The target is a putative bacterial pre-16S rRNA nuclease.

Target sequence: MRIMSLDVGTKRIGIAVSDEMGITANGIETLKRTETKNDILKLKNLTSVLKIEKMVIGIPYNTDGTVSKNGEIIKKFSNKIEKELSLPIVFINETFTTADAEKYLLEANMSRKKREKVIDKLSAVIILQEYLEQIRQQT

Starting nanobody, numbered sequentially along its chain: EVQLVESGGGVVQPGGSLRLSCVASRIRSRPNQVAWYRQTPGNQRDWLATIDDDGDTDYADSVKGRFTVSRDNAKNTVYLQMNSLRPEDTALYYCRDSLRDYWGQGTLVTVSS

A model of the two together, with the target as the first chain:
């Protein structure tokens, strides 16, 4: 089963995919957003070529546990993915995943300029890694 | 250990109605989307309808106007009301939570005269 994760931003979507066994996570692309219909078409083509069977999407939350304003926008985008691609969606709390990505890059002593270049893909990888860890613990 | 269990399937004549139930042992207050899918032999599961935690719904064109999804959060239950059933609606029906990563056994709906 190959799984794709998305870090959905306003201008870009970070994309990672698993291997066919669903064990490893690899960042593959940062998609520049245009119109929602075009973004969905690009995702449809990519998921078809890669034979993706599940979509994992990061959702940011407020500190009180409610979905943030950006999270609601991402949820609506995710509904369109599910509808147009007929792919099951799993949400992962992106707030902690994004913080973990920044912490990891700082611990690696990476300059701010370098961090900005990789953060989108790394966030998508961490979202996917978090999901893969969750399903391992369930078995 | 949380599972979704589908029920309410059966045999019905064309034009008939059924209400399917999807019971979860836990539905979190976070953005928890429950979706209905169906599957015929040899095919992938097709998305039919989604209901989010605010009660907003969306439907596949093939079922719009005939199927209605609803939720009762006090009972942790999502319903799929299916009206004006047709032979092509014959399938195994599944519900899925966006916070869950498994498919249950499903509930079989057979529409035949």
């Amino acid at each position: 089963m190959r799984i794709m994760s998305l870090d959905v931003g306003t201008k870009r979507i970070g994309i990672a995919v698993s291997d066919e066994m669903g064990i490893t996570a690899n960042g593959i692309e940062t998609l520049k957003r245009t119109e929602t219909k075009n973004d969905i078409l690009k995702l449809k083509n990519l998921t078809s070529v890669l034979k993706i069977e599940k979509m994992v999407i990061g959702i940011p939350y407020n500190t009180d546990g409610t979905v943030s304003k950006n999270g609601e926008i991402i949820k609506k985008f995710s509904n369109k993915i599910e509808k147009e691609l007929s792919l099951p969606i799993v949400f992962i709390n992106e707030t902690f995943t994004t913080a973990d990505a920044e912490k990891y890059l700082l611990e690696a002593n990476m300059s701010r300029k370098k961090r900005e270049k990789v953060i989108d893909k790394l966030s998508a990888v961490i979202i996917l890694q978090e999901y893969l860890e969750q399903i391992r613990q369930q078995t | 250990e949380v599972q979704l269990v589908e029920s309410g399937g059966g045999v019905v004549q064309p034009g008939g109605s059924l209400r399917l139930s999807c019971v979860a042992s836990r539905i979190r207050s976070r953005p928890n989307q429950v979706a209905w899918y169906r599957q015929t032999p040899g095919n992938q599961r097709d998305w039919l309808a989604t209901i989010d935690d605010d009660g907003d719904t969306d439907y596949a064109d093939s079922v719009k106007g005939r199927f209605t999804v609803s939720r009762d959060n006090a009972k942790n239950t999502v319903y799929l009301q299916m009206n004006s059933l047709r032979p092509e609606d014959t399938a195994l029906y599944y519900c899925r939570d966006s916070l869950r990563d498994y498919w249950g056994q499903g509930t079989l709906v057979t529409v035949s005269s």

All structures and binding effects here are computed estimates that have not been tested by experiment.

## Candidate 1

How does the nanobody fare with p.Thr50Ile/p.Asp52Tyr/p.Asp58Ser/p.Asp101Ser?

It scores below the starting design, which remains the baseline. In CDR2, Thr50 originally hydrogen-bonds to target Glu82, Asp52 grazes target Lys75, and Asp58 pairs with target Lys83. In CDR3, Asp101 bonds to target Lys54 and Tyr131. Removing these polar groups may explain the loss, but the candidate cannot be placed reliably, and no swap is isolated.

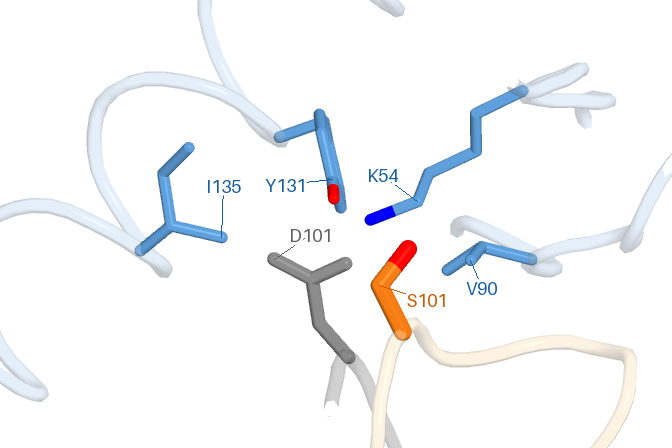
The p.Asp101Ser swap overlaid on the earlier pose, with the old side chain gray, the new one orange, and target Lys54, Val90, Tyr131 and Ile135 blue. Dashes in these pictures mark polar contacts in a single prediction; the description keeps to bonds found in a majority of the models.

## Candidate 2

What does p.Pro31Gly/p.Gln33Asn do in CDR1?

The prediction is essentially unchanged, and the baseline stays. The shorter Asn33 keeps the hydrogen bond to target Asn79 but gives up packing against target Phe91. Gly31 brushes the target where proline has no steady contact.

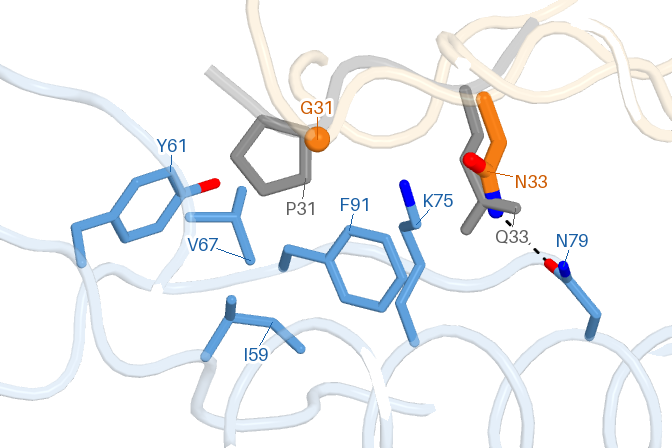
The p.Pro31Gly/p.Gln33Asn swaps with target Tyr61, Lys75, Asn79 and Phe91.

## Candidate 3

What follows from p.Leu99Asn in CDR3?

The result is a predicted gain, and Asn99 joins the baseline. Both side chains only skim target Phe91, so their contacts do not explain it. Elsewhere, binder framework residue Tyr37 gains packing against target Glu82.

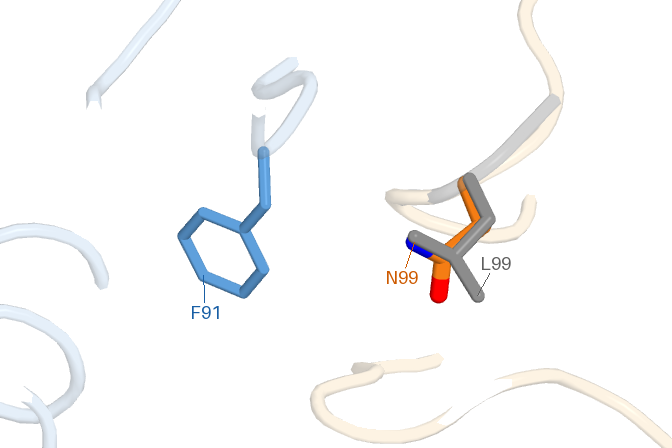
The p.Leu99Asn swap beside target Phe91.

## Candidate 4

How does the complex respond to p.Tyr59Ile/p.Arg96Gly?

The modelled interface deteriorates sharply, and neither swap is kept. In the baseline, CDR2 Tyr59 hardly reaches target Lys83, whereas CDR3 Arg96 lies against target Pro88 and hydrogen-bonds to the backbone of target Ile89. Glycine has no side chain for either job, making it the likelier cause, though no dependable binding arrangement emerges to check this.

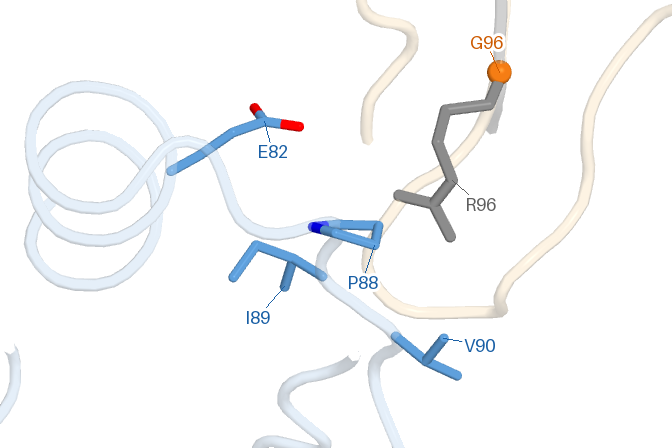
The p.Arg96Gly swap overlaid on the earlier pose, with target Glu82, Pro88, Ile89 and Val90.

## Candidate 5

What is the effect of p.Ser98Gly/p.Asp101Glu in CDR3?

The pair is predicted to destabilize the complex greatly and is dropped. Binder Ser98 rests against target Phe91, their backbones hydrogen-bonded, while binder Asp101 forms a salt bridge with target Lys54. Glycine may loosen that backbone pairing, and glutamate may hold its charge too far out, but the candidate's placement is uncertain.

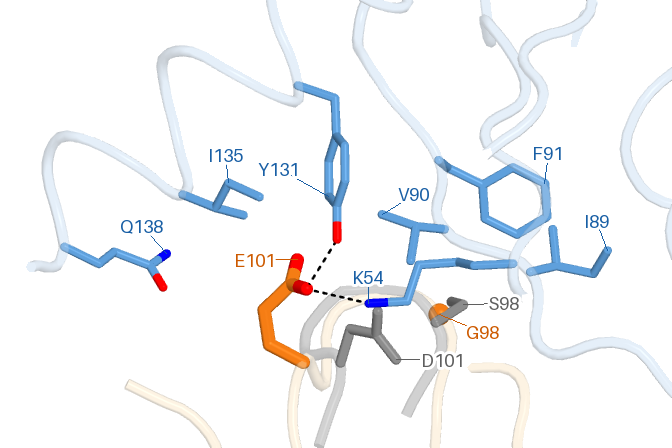
The p.Ser98Gly/p.Asp101Glu swaps with target Lys54, Phe91 and Tyr131.

## Candidate 6

Where does p.Arg30His/p.Arg96Ser rank?

It scores far below the baseline and is set aside. Before the swaps, CDR1 Arg30 bonds through its backbone to target Tyr61 and sits near the like charge of target Lys75. The new contacts cannot be trusted, but a second large loss involving binder Arg96 suggests that its hold on target Pro88 and Ile89 matters.

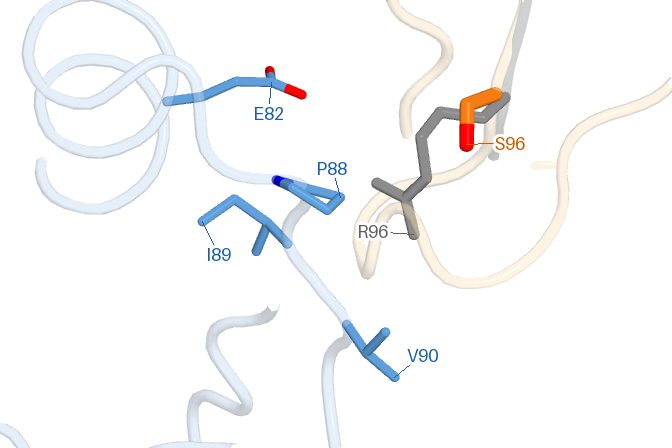
The p.Arg96Ser swap overlaid on the earlier pose, with target Glu82, Pro88, Ile89 and Val90.

## Candidate 7

What happens with p.Asp54Ile/p.Arg100Tyr?

The candidate scores about level, leaving the baseline in place. In CDR2, Ile54 gives up both a salt bridge to target Lys75 and a like-charge approach to target Glu72, effects that may cancel. In CDR3, Arg100 only grazes target Gln138, and tyrosine finds no lasting partner.

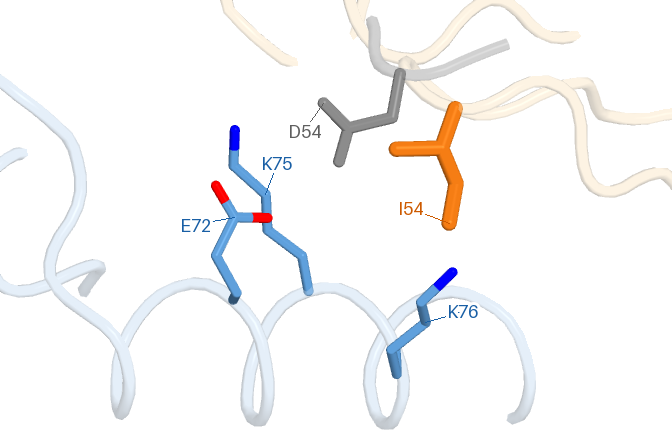
The p.Asp54Ile swap with target Glu72, Lys75 and Lys76.

## Candidate 8

How does p.Pro31Val/p.Ser98His compare?

The modelled interface improves, and both swaps carry forward. Binder His98 preserves the backbone bond and packing with target Phe91, adding a hydrogen bond to target Glu82 and packing against target Ile89.

Binder Pro31, which in the baseline model now nestles among target residues including Tyr61 and Phe91, gives way to a valine with no steady contact. Binder Asp101 also loses packing against target Lys54. Histidine's ring, able both to pack and to bond, plausibly outweighs these losses, though it is not tested alone.

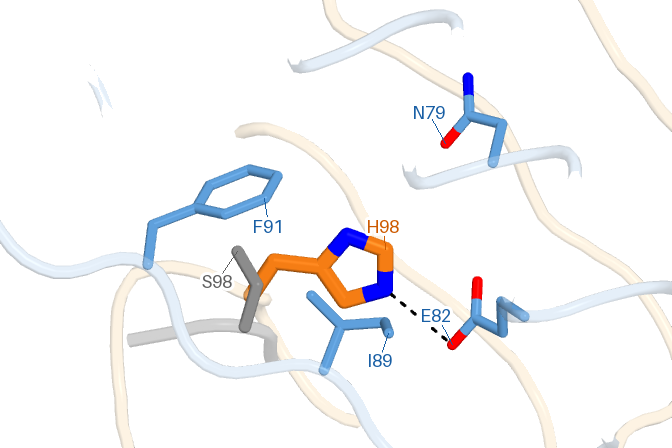
The p.Ser98His swap with target Asn79, Glu82, Ile89 and Phe91.

## Candidate 9

What comes of p.Arg100Lys in CDR3?

There is no appreciable predicted change, so arginine stays. It has no steady target contact, and the equally positive lysine merely brushes target Val90. Elsewhere, binder Asp101 regains packing against target Lys54, while binder Asp54 loses a salt bridge to target Lys76.

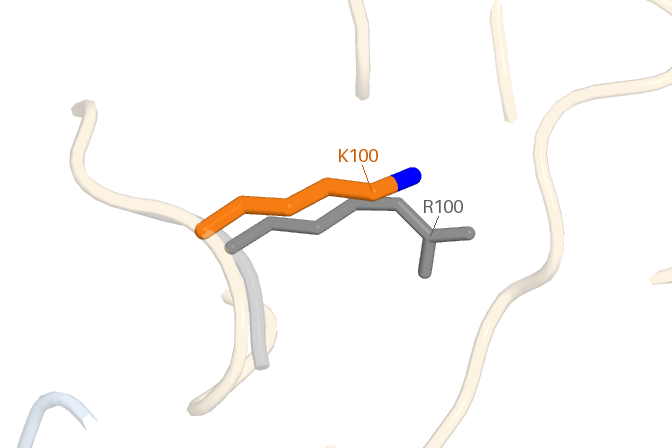
The p.Arg100Lys swap, with no target residue close enough to draw.

## Candidate 10

What does p.Gln33Ser/p.Asp58Met do to the complex?

It is predicted to stabilize it and becomes the baseline. In CDR1, Ser33 gives up glutamine's hydrogen bond to target Asn79 and contact with target Phe91. In CDR2, Met58 trades a salt bridge with target Lys83 for packing across target Asn79, Lys80 and Lys83. Lysines have long hydrocarbon stems, which may suit a flexible nonpolar neighbor, although the gain belongs to the pair.

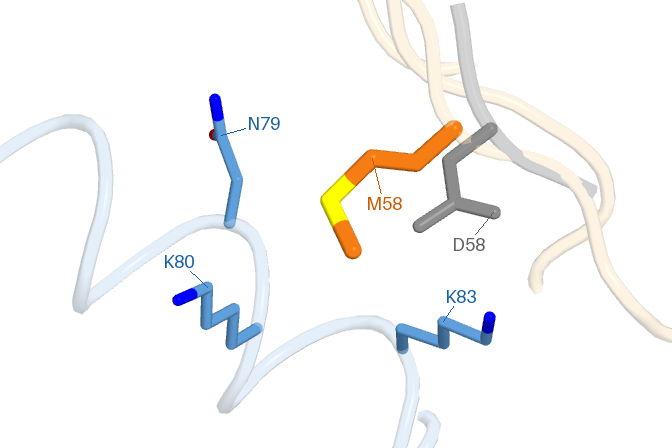
The p.Asp58Met swap with target Asn79, Lys80 and Lys83.

## Candidate 11

How does p.Asp101Leu fare by itself in CDR3?

It brings a large predicted loss and is not kept. Binder Asp101 sits against target Lys54, Val90 and Tyr131, with a salt bridge to the lysine and a hydrogen bond to the tyrosine. Leucine's side chain can make neither bond, and apparently nothing compensates in this background. The model cannot settle on a placement.

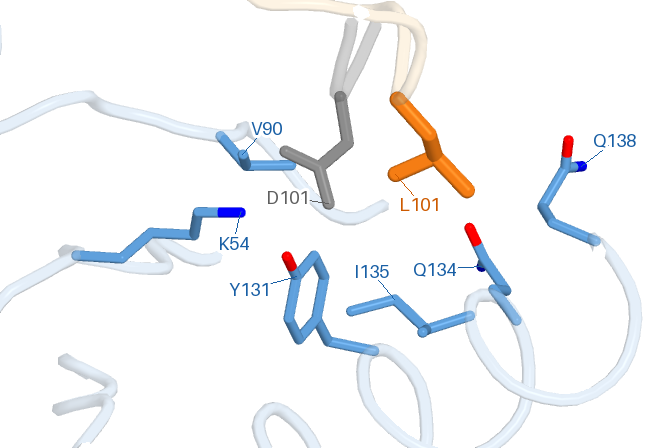
The p.Asp101Leu swap with target Lys54, Val90 and Tyr131.

## Candidate 12

What about p.Arg28Gly/p.Asp101Leu?

This scores below the baseline, though less severely than leucine alone, and is discarded. Binder Leu101 replaces aspartate's polar bonds with packing against target Tyr131 and Gln134. Binder Tyr102 reaches target Gln138, while binder Trp47 loses its hydrogen bond to target Glu82. CDR1 position 28 has no steady contact either way, leaving the milder loss unexplained.

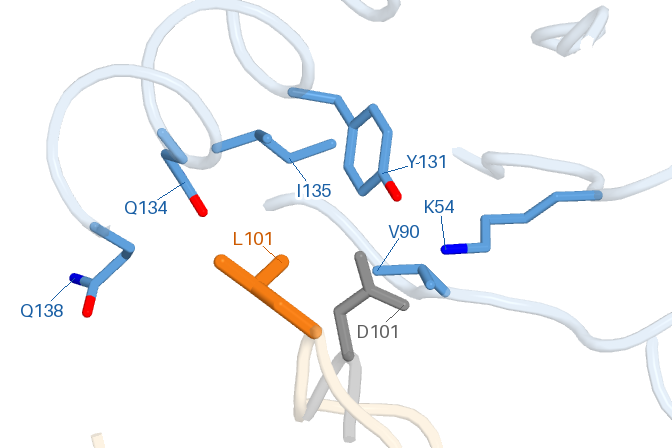
The p.Asp101Leu swap with target Lys54, Tyr131, Gln134 and Gln138.

## Candidate 13

How does p.His98Tyr/p.Asp101Val affect the interface?

The modelled interface deteriorates greatly, so the baseline holds. Tyrosine may be too large for histidine's place among target Glu82, Ile89 and Phe91, and valine cannot reproduce aspartate's bonds to target Lys54 and Tyr131. Without a credible model of the complex, both explanations remain tentative.

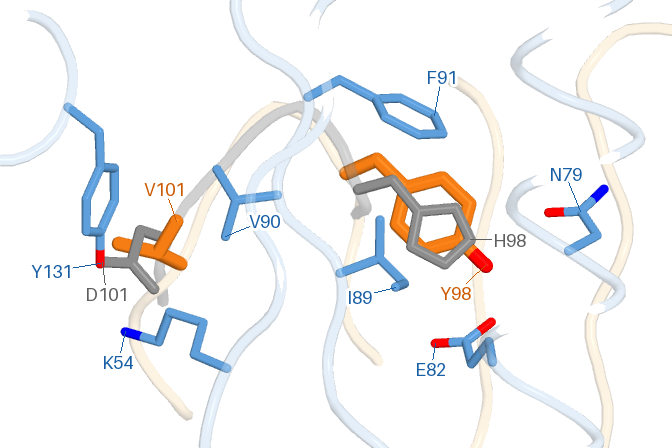
The p.His98Tyr/p.Asp101Val swaps overlaid on the earlier pose, with target Lys54, Glu82, Ile89, Phe91 and Tyr131.

## Candidate 14

What does p.Arg28Gly do alone?

It scores much like the baseline and is not adopted. Neither arginine nor glycine at this CDR1 position engages the target consistently, which fits the neutral result.

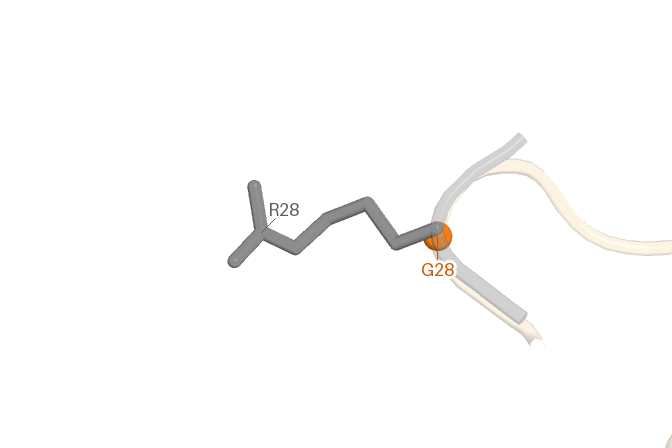
The p.Arg28Gly swap, with no target residue near enough to show.

## Candidate 15

Where does p.Met58Glu/p.His98Asn leave the design?

The predicted loss is large, and both swaps are rejected. Binder Glu58 forms a salt bridge with target Lys83 but lacks methionine's broad packing. Binder Asn98 retains the contacts with target Ile89 and Phe91 yet loses those with target Glu82. The new charge pair seems a poor exchange, though either swap could dominate.

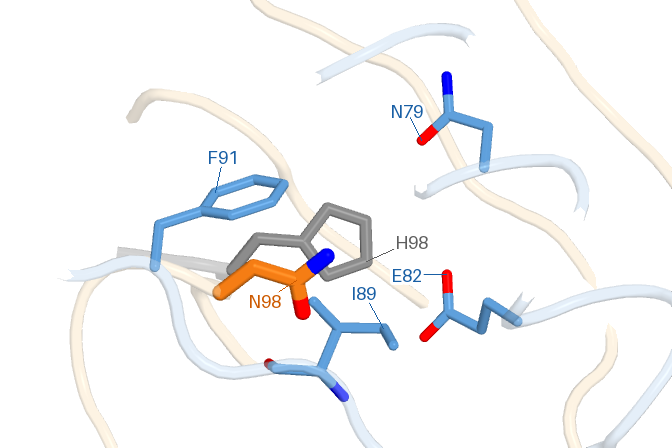
The p.His98Asn swap with target Asn79, Glu82, Ile89 and Phe91.

## Candidate 16

What results from p.Tyr59Leu/p.Arg100Lys/p.Asp101Leu/p.Tyr102Phe?

The combination scores above the baseline and replaces it. Binder Leu59, like the tyrosine before it, only skims target Lys83, and binder Lys100 just reaches target Val90. Binder Leu101 abandons aspartate's polar bonds to lie along the target helix at Tyr131, Gln134, Ile135 and Gln138. Binder Phe102 meets target Ile135, Gln138 and Thr139, where tyrosine has no steady contact.

In the framework, Val2 gains contact with target Gln138, while Trp47 loses its hydrogen bond to target Glu82. Leucine and phenylalanine may together bury enough surface to repay the lost bonds, which would explain why leucine fares poorly earlier. The other two swaps may also contribute.

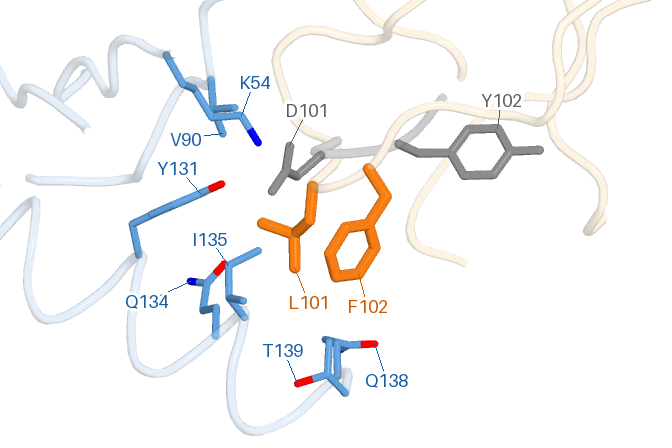
The p.Asp101Leu/p.Tyr102Phe swaps with target Tyr131, Gln134, Ile135, Gln138 and Thr139.

## The resulting design

Candidate 16 is the best overall, a large predicted gain over the start. It carries p.Pro31Val/p.Gln33Ser/p.Asp58Met/p.Tyr59Leu/p.Ser98His/p.Leu99Asn/p.Arg100Lys/p.Asp101Leu/p.Tyr102Phe.

Final sequence: EVQLVESGGGVVQPGGSLRLSCVASRIRSRVNSVAWYRQTPGNQRDWLATIDDDGDTMLADSVKGRFTVSRDNAKNTVYLQMNSLRPEDTALYYCRDHNKLFWGQGTLVTVSS

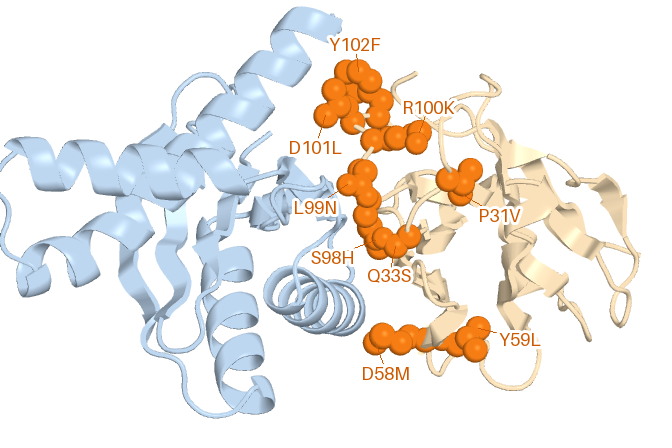
The final complex, with the target pale blue, the binder pale orange, and side chains that differ from the start as orange spheres.

## What this target wants

The predictions favor a binder that surrounds target Glu82 and follows the neighboring stretch from Pro88 to Phe91. Histidine at binder position 98 does both, combining a polar ring with backbone pairing. Binder Tyr37 and Thr50 offer hydroxyls to the glutamate, binder Arg96 bonds to the target backbone, and framework Trp47 and Trp103 add aromatic packing.

Along the target helix from Lys75 to Lys83, the favored design places methionine at binder position 58 and uses CDR2 aspartates 52, 53, 54 and 56 to meet target Lys75 and Lys76, although binder Asp54 appears replaceable. At binder position 101, the predictions support either aspartate bonded to target Lys54 and Tyr131 or, better, leucine within the combination that includes binder Phe102.

The predictions disfavor making binder position 101 nonpolar in isolation. On evidence from combined swaps only, they also argue against shortening binder Arg96, putting glutamate at 58, or placing glycine, tyrosine or asparagine at 98. Single swaps at binder positions 28 and 100 offer little predicted benefit.